# Mutating a minibinder against SecB

The starting design is a 63-residue minibinder against the preprotein translocase subunit SecB of Roseburia intestinalis. Two of its strands pair with a target strand, while its helix covers a largely hydrophobic surface and ends in arginines facing acidic target residues. All structures and outcomes here are computed, with no experimental test.

Target: MNVTCADMAVVEVKFSRNIEFNSDQETEVSVKVEPVYGINENPEAENSRLMLSFTAGEEENKNNPFFCKIVIAGIYEWNGASAEDAEKEIMTTGIKQLMSFVTAYFHDLTLKSGLQPVILPPMEFDDVQ

Starting design: MSFEVEAEFSFEEPIRLKRGDDDEEDDIYAVFALMLYYLILKYLELREERRRRRRRRRRRRRR

Predicted complex (target, then binder):
């Protein structure tokens, strides 16, 4: 494997629960994911950073049960590969790693905050393709 | 250490939360799988556009 994750750090975690939220009805929460990939400005360094920002809910929205923000960064290094090939590996395989971490972190935060189990409606995948 | 941005994307989707069901965990993972799939596809599209742009520049410099 010519690409390695040399470091992974949680840059920011914010979670706040709306204790006044009325859970009698189904509600919608907006989920947003923003990856930003950058390469070291020194081309001889052969490293890069993938930063993944995750947001669920709106911070001051009374109709949301919570607000969550998680920012995680991975530092990647390569040896014996081109920067172009490393980028592809990081943006197809590395992003899976960071997304899995964010998913687990978010799930853990909602469980530990005492949120009641909720049913997410099935996704309609015919519009995604 | 400074990193020059090469790729940047955003994906936003509403999810519906409903009270009291054992299926929550599977639904959350389905949403995240969809987001991941979308982000990978958008990156591959960007990569292909960059390769087309490089091919055009090489053609303009031929004699």
């Amino acid at each position: 494997m010519n690409v390695t994750c040399a470091d992974m750090a949680v840059v920011e975690v914010k979670f706040s629960r709306n204790i006044e939220f009325n859970s009698d009805q189904e509600t919608e929460v907006s989920v947003k994911v923003e990856p930003v990939y950058g390469i070291n400005e020194n081309p001889e360094a052969e490293n890069s950073r993938l930063m993944l920002s995750f947001t669920a809910g709106e911070e001051e929205n009374k109709n949301n049960p919570f607000f969550c923000k998680i920012v995680i960064a991975g530092i990647y290094e390569w040896n014996g590969a081109s920067a172009e090939d490393a980028e592809k590996e990081i943006m197809t395989t590395g992003i899976k790693q960071l997304m899995s971490f964010v998913t687990a972190y978010f799930h853990d935060l909602t469980l530990k905050s005492g949120l009641q189990p909720v049913i997410l409606p099935p996704m309609e995948f015919d519009d995604v393709q | 250490m400074s990193f020059e941005v090469e790729a940047e994307f955003s994906f936003e989707e509403p999810i519906r939360l409903k009270r009291g069901d054992d299926d929550e965990e599977d639904d959350i993972y389905a949403v995240f799988a969809l987001m991941l799939y979308y982000l990978i596809l958008k990156y591959l599209e960007l990569r292909e556009e960059r390769r087309r742009r490089r091919r055009r520049r090489r053609r303009r410099r031929r004699r």

Each mutant alters the parent sequence, the best binder so far.

1. Problem: What does Ser2Asn + Phe3Trp + Glu13Leu do? Ser2 and Glu13 make backbone hydrogen bonds to target Glu41 and Val31, and Phe3 rests against target Gly38, Ile39, Asn40, Ser48, Arg49 and Ile75. Solution: Predicted binding is weaker. Those contacts survive and Trp3 adds target Asn47, so they leave the decline unexplained.

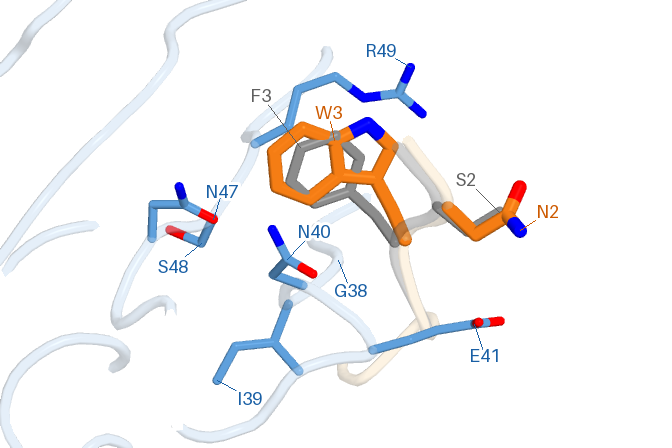
Phe3Trp and Ser2Asn near target Ile39, Glu41 and Arg49, with old side chains gray, new ones orange and target residues blue. Throughout, dashed lines are the polar contacts of just the one model drawn; the description keeps to bonds found in a majority of the models.

2. Problem: How does Ser2Tyr + Glu4Tyr + Glu12Arg fare? Ser2 and Glu4 pair with the target backbone, while Glu12 hydrogen-bonds to target Ser30 and touches Lys32. Solution: Predicted affinity decreases sharply, and the binder cannot be placed reliably. Arginine beside the target's lysine may be repelled.

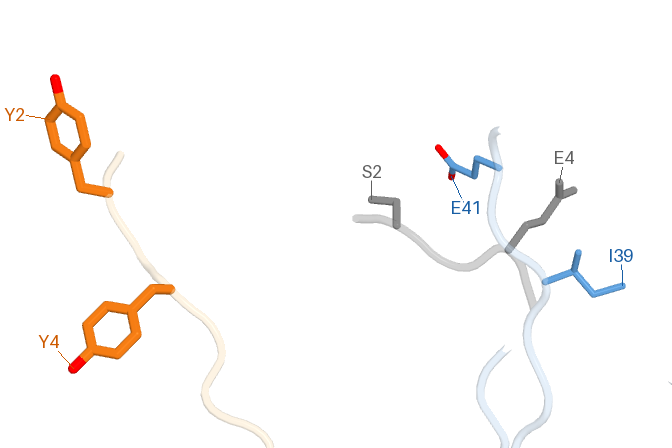
Glu4Tyr and Ser2Tyr, overlaid on the parent's pose, by target Ile39 and Glu41.

3. Problem: What follows from Arg16Leu + Glu25Asn + Leu34Ile? Arg16 touches target Glu26, Glu25 touches target His107, and Leu34 has no lasting partner. Solution: The mutant is predicted to bind more weakly. Leu16 shifts to target Glu28, Asn25 hydrogen-bonds to His107, and Ile34 reaches target Met123. Leucine may suit these glutamates less than arginine does.

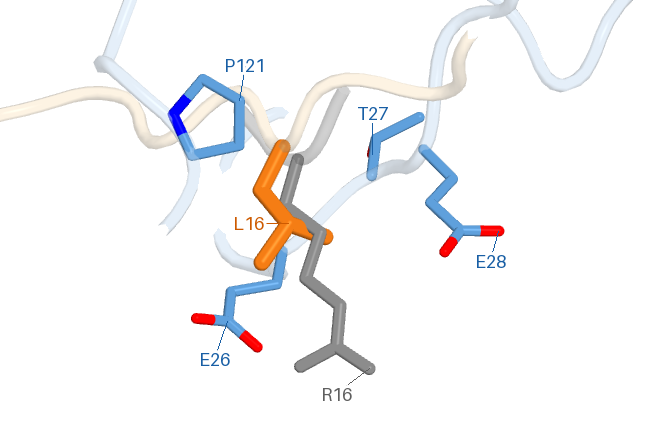
Arg16Leu beside target Glu26 and Glu28.

4. Problem: What about Glu4His + Leu17Ala + Ile40Glu? Glu4 pairs with target Ile39, Leu17 contacts target Thr27, Val29, Pro65 and Phe66, and Ile40 meets target Thr92, Ile95 and Lys96. Solution: Predicted binding is much weaker, with an uncertain pose. Shrinking one hydrophobic side chain and charging another probably costs packing.

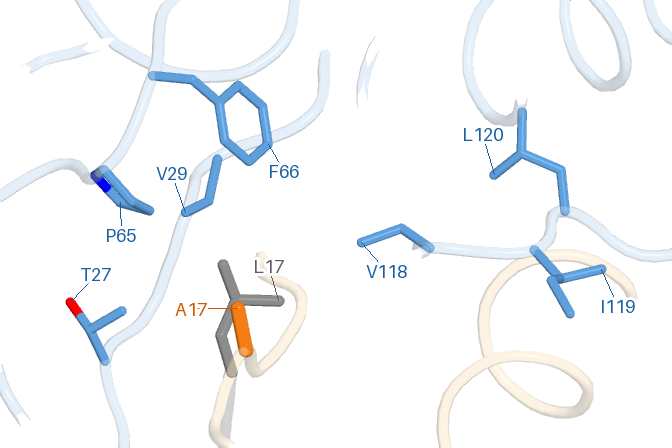
Leu17Ala near target Val29, Pro65 and Phe66.

5. Problem: How does Gly20Pro + Phe32Ile + Tyr43Arg compare? Gly20 has no regular contact, Phe32 lies against target Phe54, Met99, Thr103 and Phe106, and Tyr43 against target Glu87, Lys88 and Met91. Solution: These mutations are expected to reduce affinity greatly, and no dependable pose emerges. Losing two interface rings may be responsible, though proline could also strain the loop.

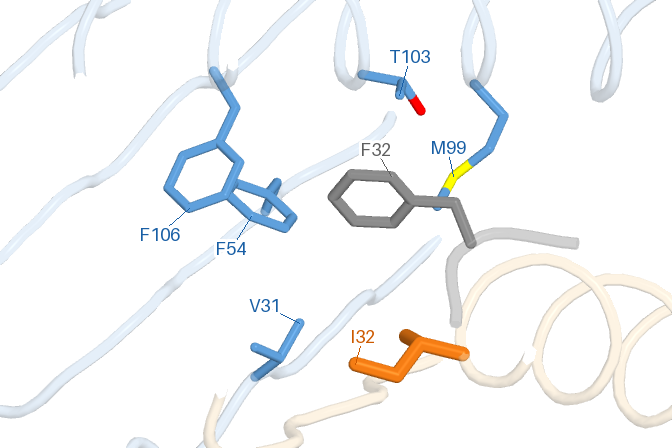
Phe32Ile, overlaid on the parent's pose, among target Phe54, Met99 and Phe106.

6. Problem: What does Glu12Asp + Arg16Gln + Tyr43Phe do? The original residues touch target Ser30 and Lys32, Glu26, and Glu87, Lys88 and Met91, respectively. Solution: Predicted affinity decreases steeply, leaving the placement in doubt. The lost length, charge or hydroxyl could each matter to these polar partners.

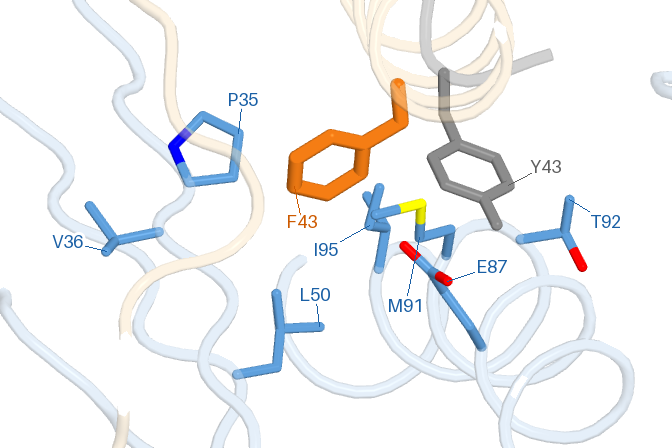
Tyr43Phe near target Glu87, Met91 and Ile95.

7. Problem: How does Ser2Asn + Glu4Asp + Ile15Val fare? Ser2 and Glu4 pair with target Glu41 and Ile39, and Ile15 touches target Val29 and Val31. Solution: Predicted binding is stronger, and this becomes the parent sequence. Asn2 adds a hydrogen bond to Glu41, although Asp4 brings a like charge near it. Val15 keeps its backbone bond to Val29 but packs only against Val31. Binder Ser10 gains a hydrogen bond to target Glu34, so the strands may fit better overall.

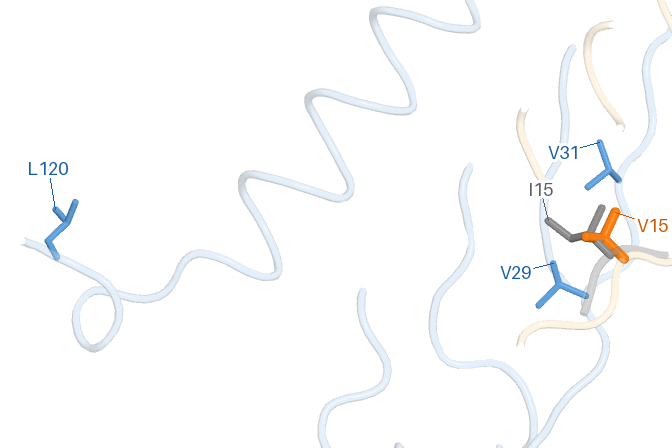
Ile15Val beside target Val29 and Val31.

8. Problem: What follows from Phe3Leu + Phe9Met + Tyr43Trp? Phe3 occupies its broad patch, Phe9 touches target Pro35 and Met91, and Tyr43 now hydrogen-bonds to target Glu87. Solution: The mutant is predicted to bind far more weakly. Trp43 keeps the tyrosine's partners, but Leu3 loses target Asn40, Ser48 and Ile75, and Met9 loses Met91. The phenylalanine rings probably fill space that these replacements cannot.

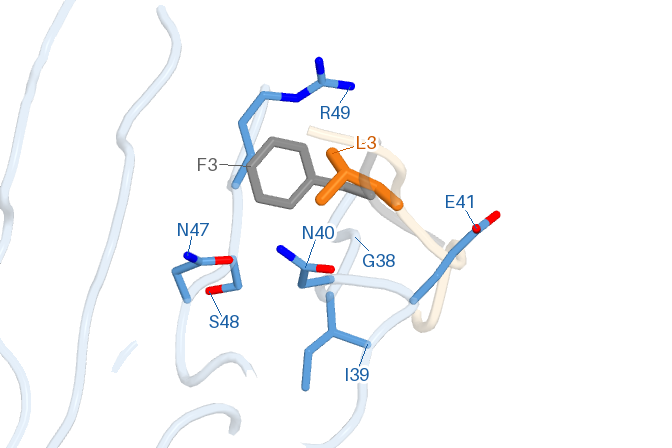
Phe3Leu near target Gly38, Ile39 and Arg49.

9. Problem: What about Glu12Asp + Leu44Tyr + Arg54His? Glu12 bonds to target Ser30, Leu44 grazes target Lys88 and Thr92, and Arg54 forms a salt bridge with target Glu84. Solution: Predicted binding is much weaker. Tyr44 settles against both neighbours, but Asp12 loses the Ser30 bond and His54 loses the bridge. Both may be too short, and histidine is mostly uncharged.

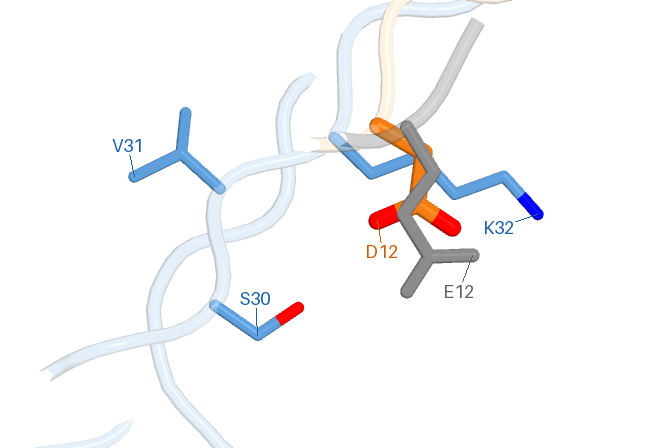
Glu12Asp beside target Ser30 and Lys32.

10. Problem: How does Ala7Tyr + Phe11Val + Glu25Leu compare? Ala7 and Phe11 make only backbone bonds, to target Tyr37 and Val33, and Glu25 now lacks a steady partner. Solution: Predicted affinity increases, making this the parent sequence. The backbone bonds persist, Tyr7 packs against Tyr37 and hydrogen-bonds to target Glu87, and Leu25 brushes target Thr110. Tyrosine's added reach is a plausible cause, though it is not tested alone.

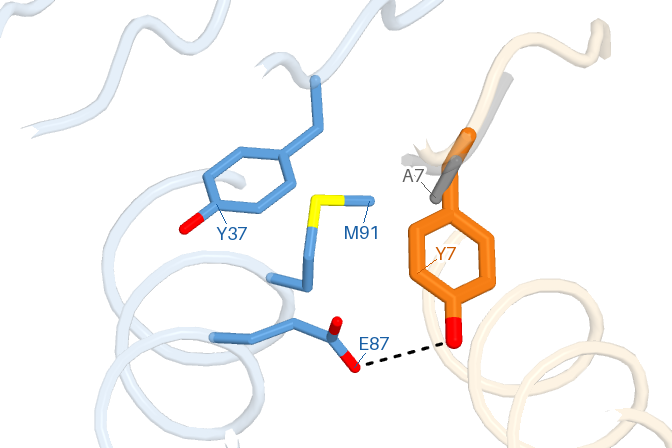
Ala7Tyr with target Tyr37, Glu87 and Met91.

11. Problem: What does Phe3Trp + Glu13Leu + Arg19Lys do? Phe3 and Glu13 sit as before, and Arg19 touches target Ser23 and forms a salt bridge with Asp24. Solution: Predicted affinity is essentially unchanged, so the parent sequence stays. Trp3 again adds target Asn47, Leu13 keeps its backbone bond, and Lys19 loses the bridge. The first two mutations, shared with mutant 1, appear tolerable in this setting.

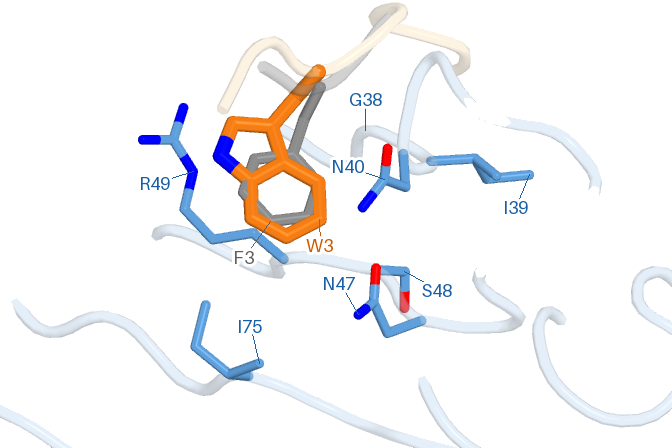
Phe3Trp near target Asn47, Arg49 and Ile75.

12. Problem: How does Asn2Asp + Asp4His + Arg51Glu fare? Asn2 and Asp4 contact target Glu41, and Arg51 forms a salt bridge with target Glu84. Solution: Predicted binding is about the same, and nothing is carried forward. The like charge near Glu41 moves from position 4 to 2, and Glu51 loses the bridge, which seems dispensable. His4 keeps its backbone bond, making it an unlikely sole cause of mutant 4's decline.

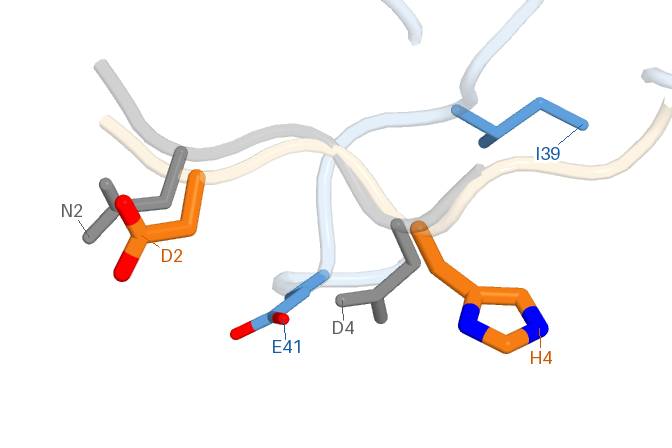
Asp4His and Asn2Asp by target Ile39 and Glu41.

13. Problem: What follows from Asn2Ser + Asp4Glu + Glu13Ile? These residues pair with target Glu41, Ile39 and Val31. Solution: The mutant is predicted to bind about as tightly as the parent sequence, which is retained. The extra bond to Glu41 and the nearby like charge both vanish, while backbone pairing holds. Reversing two of mutant 7's mutations hints that Ile15Val mattered there, but the other differences prevent certainty.

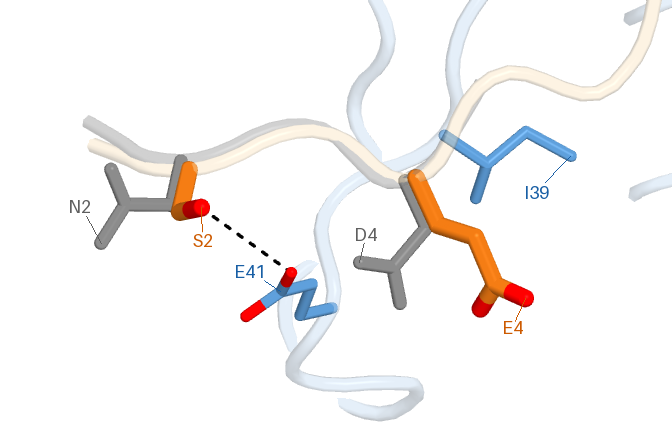
Asp4Glu and Asn2Ser by target Ile39 and Glu41.

14. Problem: What about Glu12Pro + Glu13Asn + Tyr43Met? Glu12 bonds to target Ser30, Glu13 to target Val31, and Tyr43 to target Glu87. Solution: Predicted affinity decreases greatly, without a trustworthy pose. Proline may distort the strand, and methionine lacks tyrosine's ring and hydroxyl.

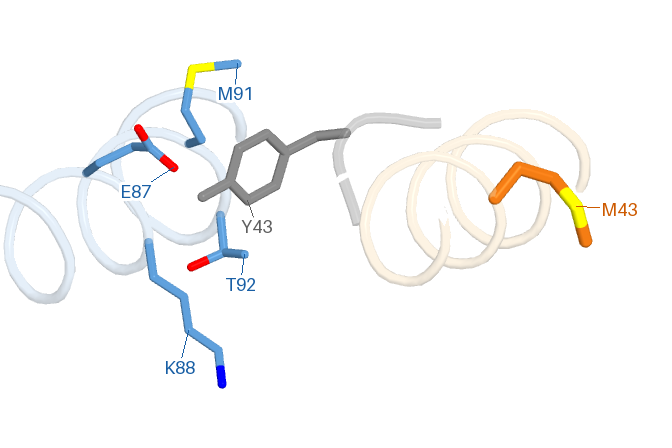
Tyr43Met, overlaid on the parent's pose, near target Glu87, Lys88 and Met91.

15. Problem: How does Glu13Ala + Phe32Tyr + Arg54Glu compare? Glu13 pairs with target Val31, Phe32 contacts target Val31, Phe54, Met99, Thr103 and Phe106, and Arg54 bridges to target Glu84. Solution: The mutations are expected to reduce affinity. Ala13 keeps its bond, but Glu54 loses the bridge, and Tyr32 trades Val31, Phe54 and Phe106 for target Leu120 through Met123. The hydrophobic site may accommodate a hydroxyl poorly.

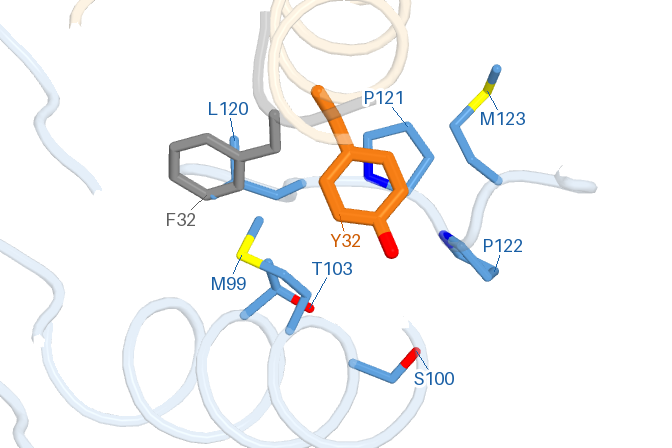
Phe32Tyr near target Met99, Thr103, Leu120 and Met123.

16. Problem: What does Glu8Val + Glu12Arg + Arg54Tyr do? Glu8 touches target Val36 near the like-charged Glu34, Glu12 meets target Ser30 and Lys32, and Arg54 bridges to target Glu84. Solution: Predicted binding is far weaker, and the pose is unreliable. Losing favorable charges at positions 12 and 54 may outweigh any relief from repulsion at position 8.

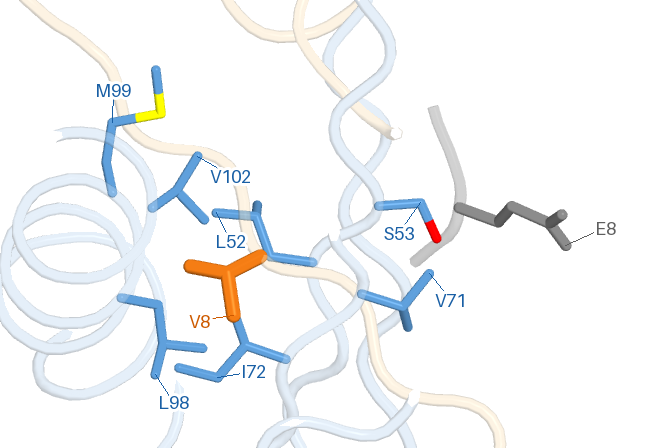
Glu8Val, overlaid on the parent's pose, with target Leu52, Val71 and Met99.

The best design is mutant 10, carrying Ser2Asn + Glu4Asp + Ala7Tyr + Phe11Val + Ile15Val + Glu25Leu. It is predicted to bind more tightly than the starting design, with a confidently modelled interface.

Final design: MNFDVEYEFSVEEPVRLKRGDDDELDDIYAVFALMLYYLILKYLELREERRRRRRRRRRRRRR

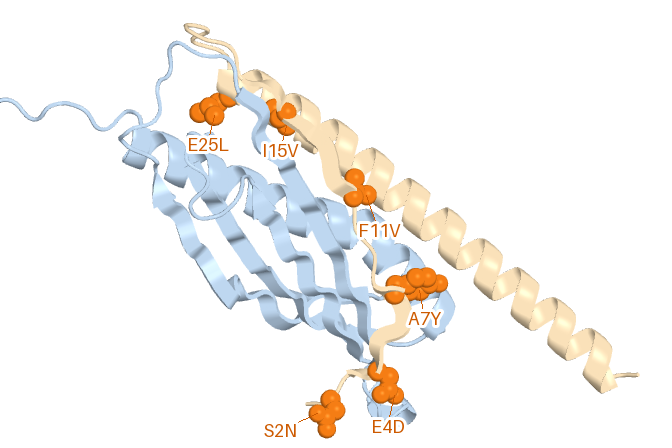
The final complex, with the target pale blue, the binder pale orange and the changed side chains as orange spheres.

The predictions favor unbroken backbone pairing along target Thr27 to Glu41, supported by binder side chains: an aromatic at position 3, tyrosine at 7, phenylalanine at 9, valine at 15 and leucine at 17. On the binder helix, they favor Phe32 against target Phe54 and Phe106, hydrophobic residues at 35, 36, 39 and 40, and Tyr43 beside target Glu87 and Met91. Binder Glu12 suits target Ser30 and Lys32, while Arg16 and Arg54 complement target Glu26 and Glu84. Binder positions 2, 4 and 13 seem more forgiving.

The changes to avoid appear to be smaller or charged residues at hydrophobic contacts and replacements of binder Glu12, Arg16, Phe32, Tyr43 or Arg54. Every mutant altering one of these five has lower predicted affinity, though always with other mutations present.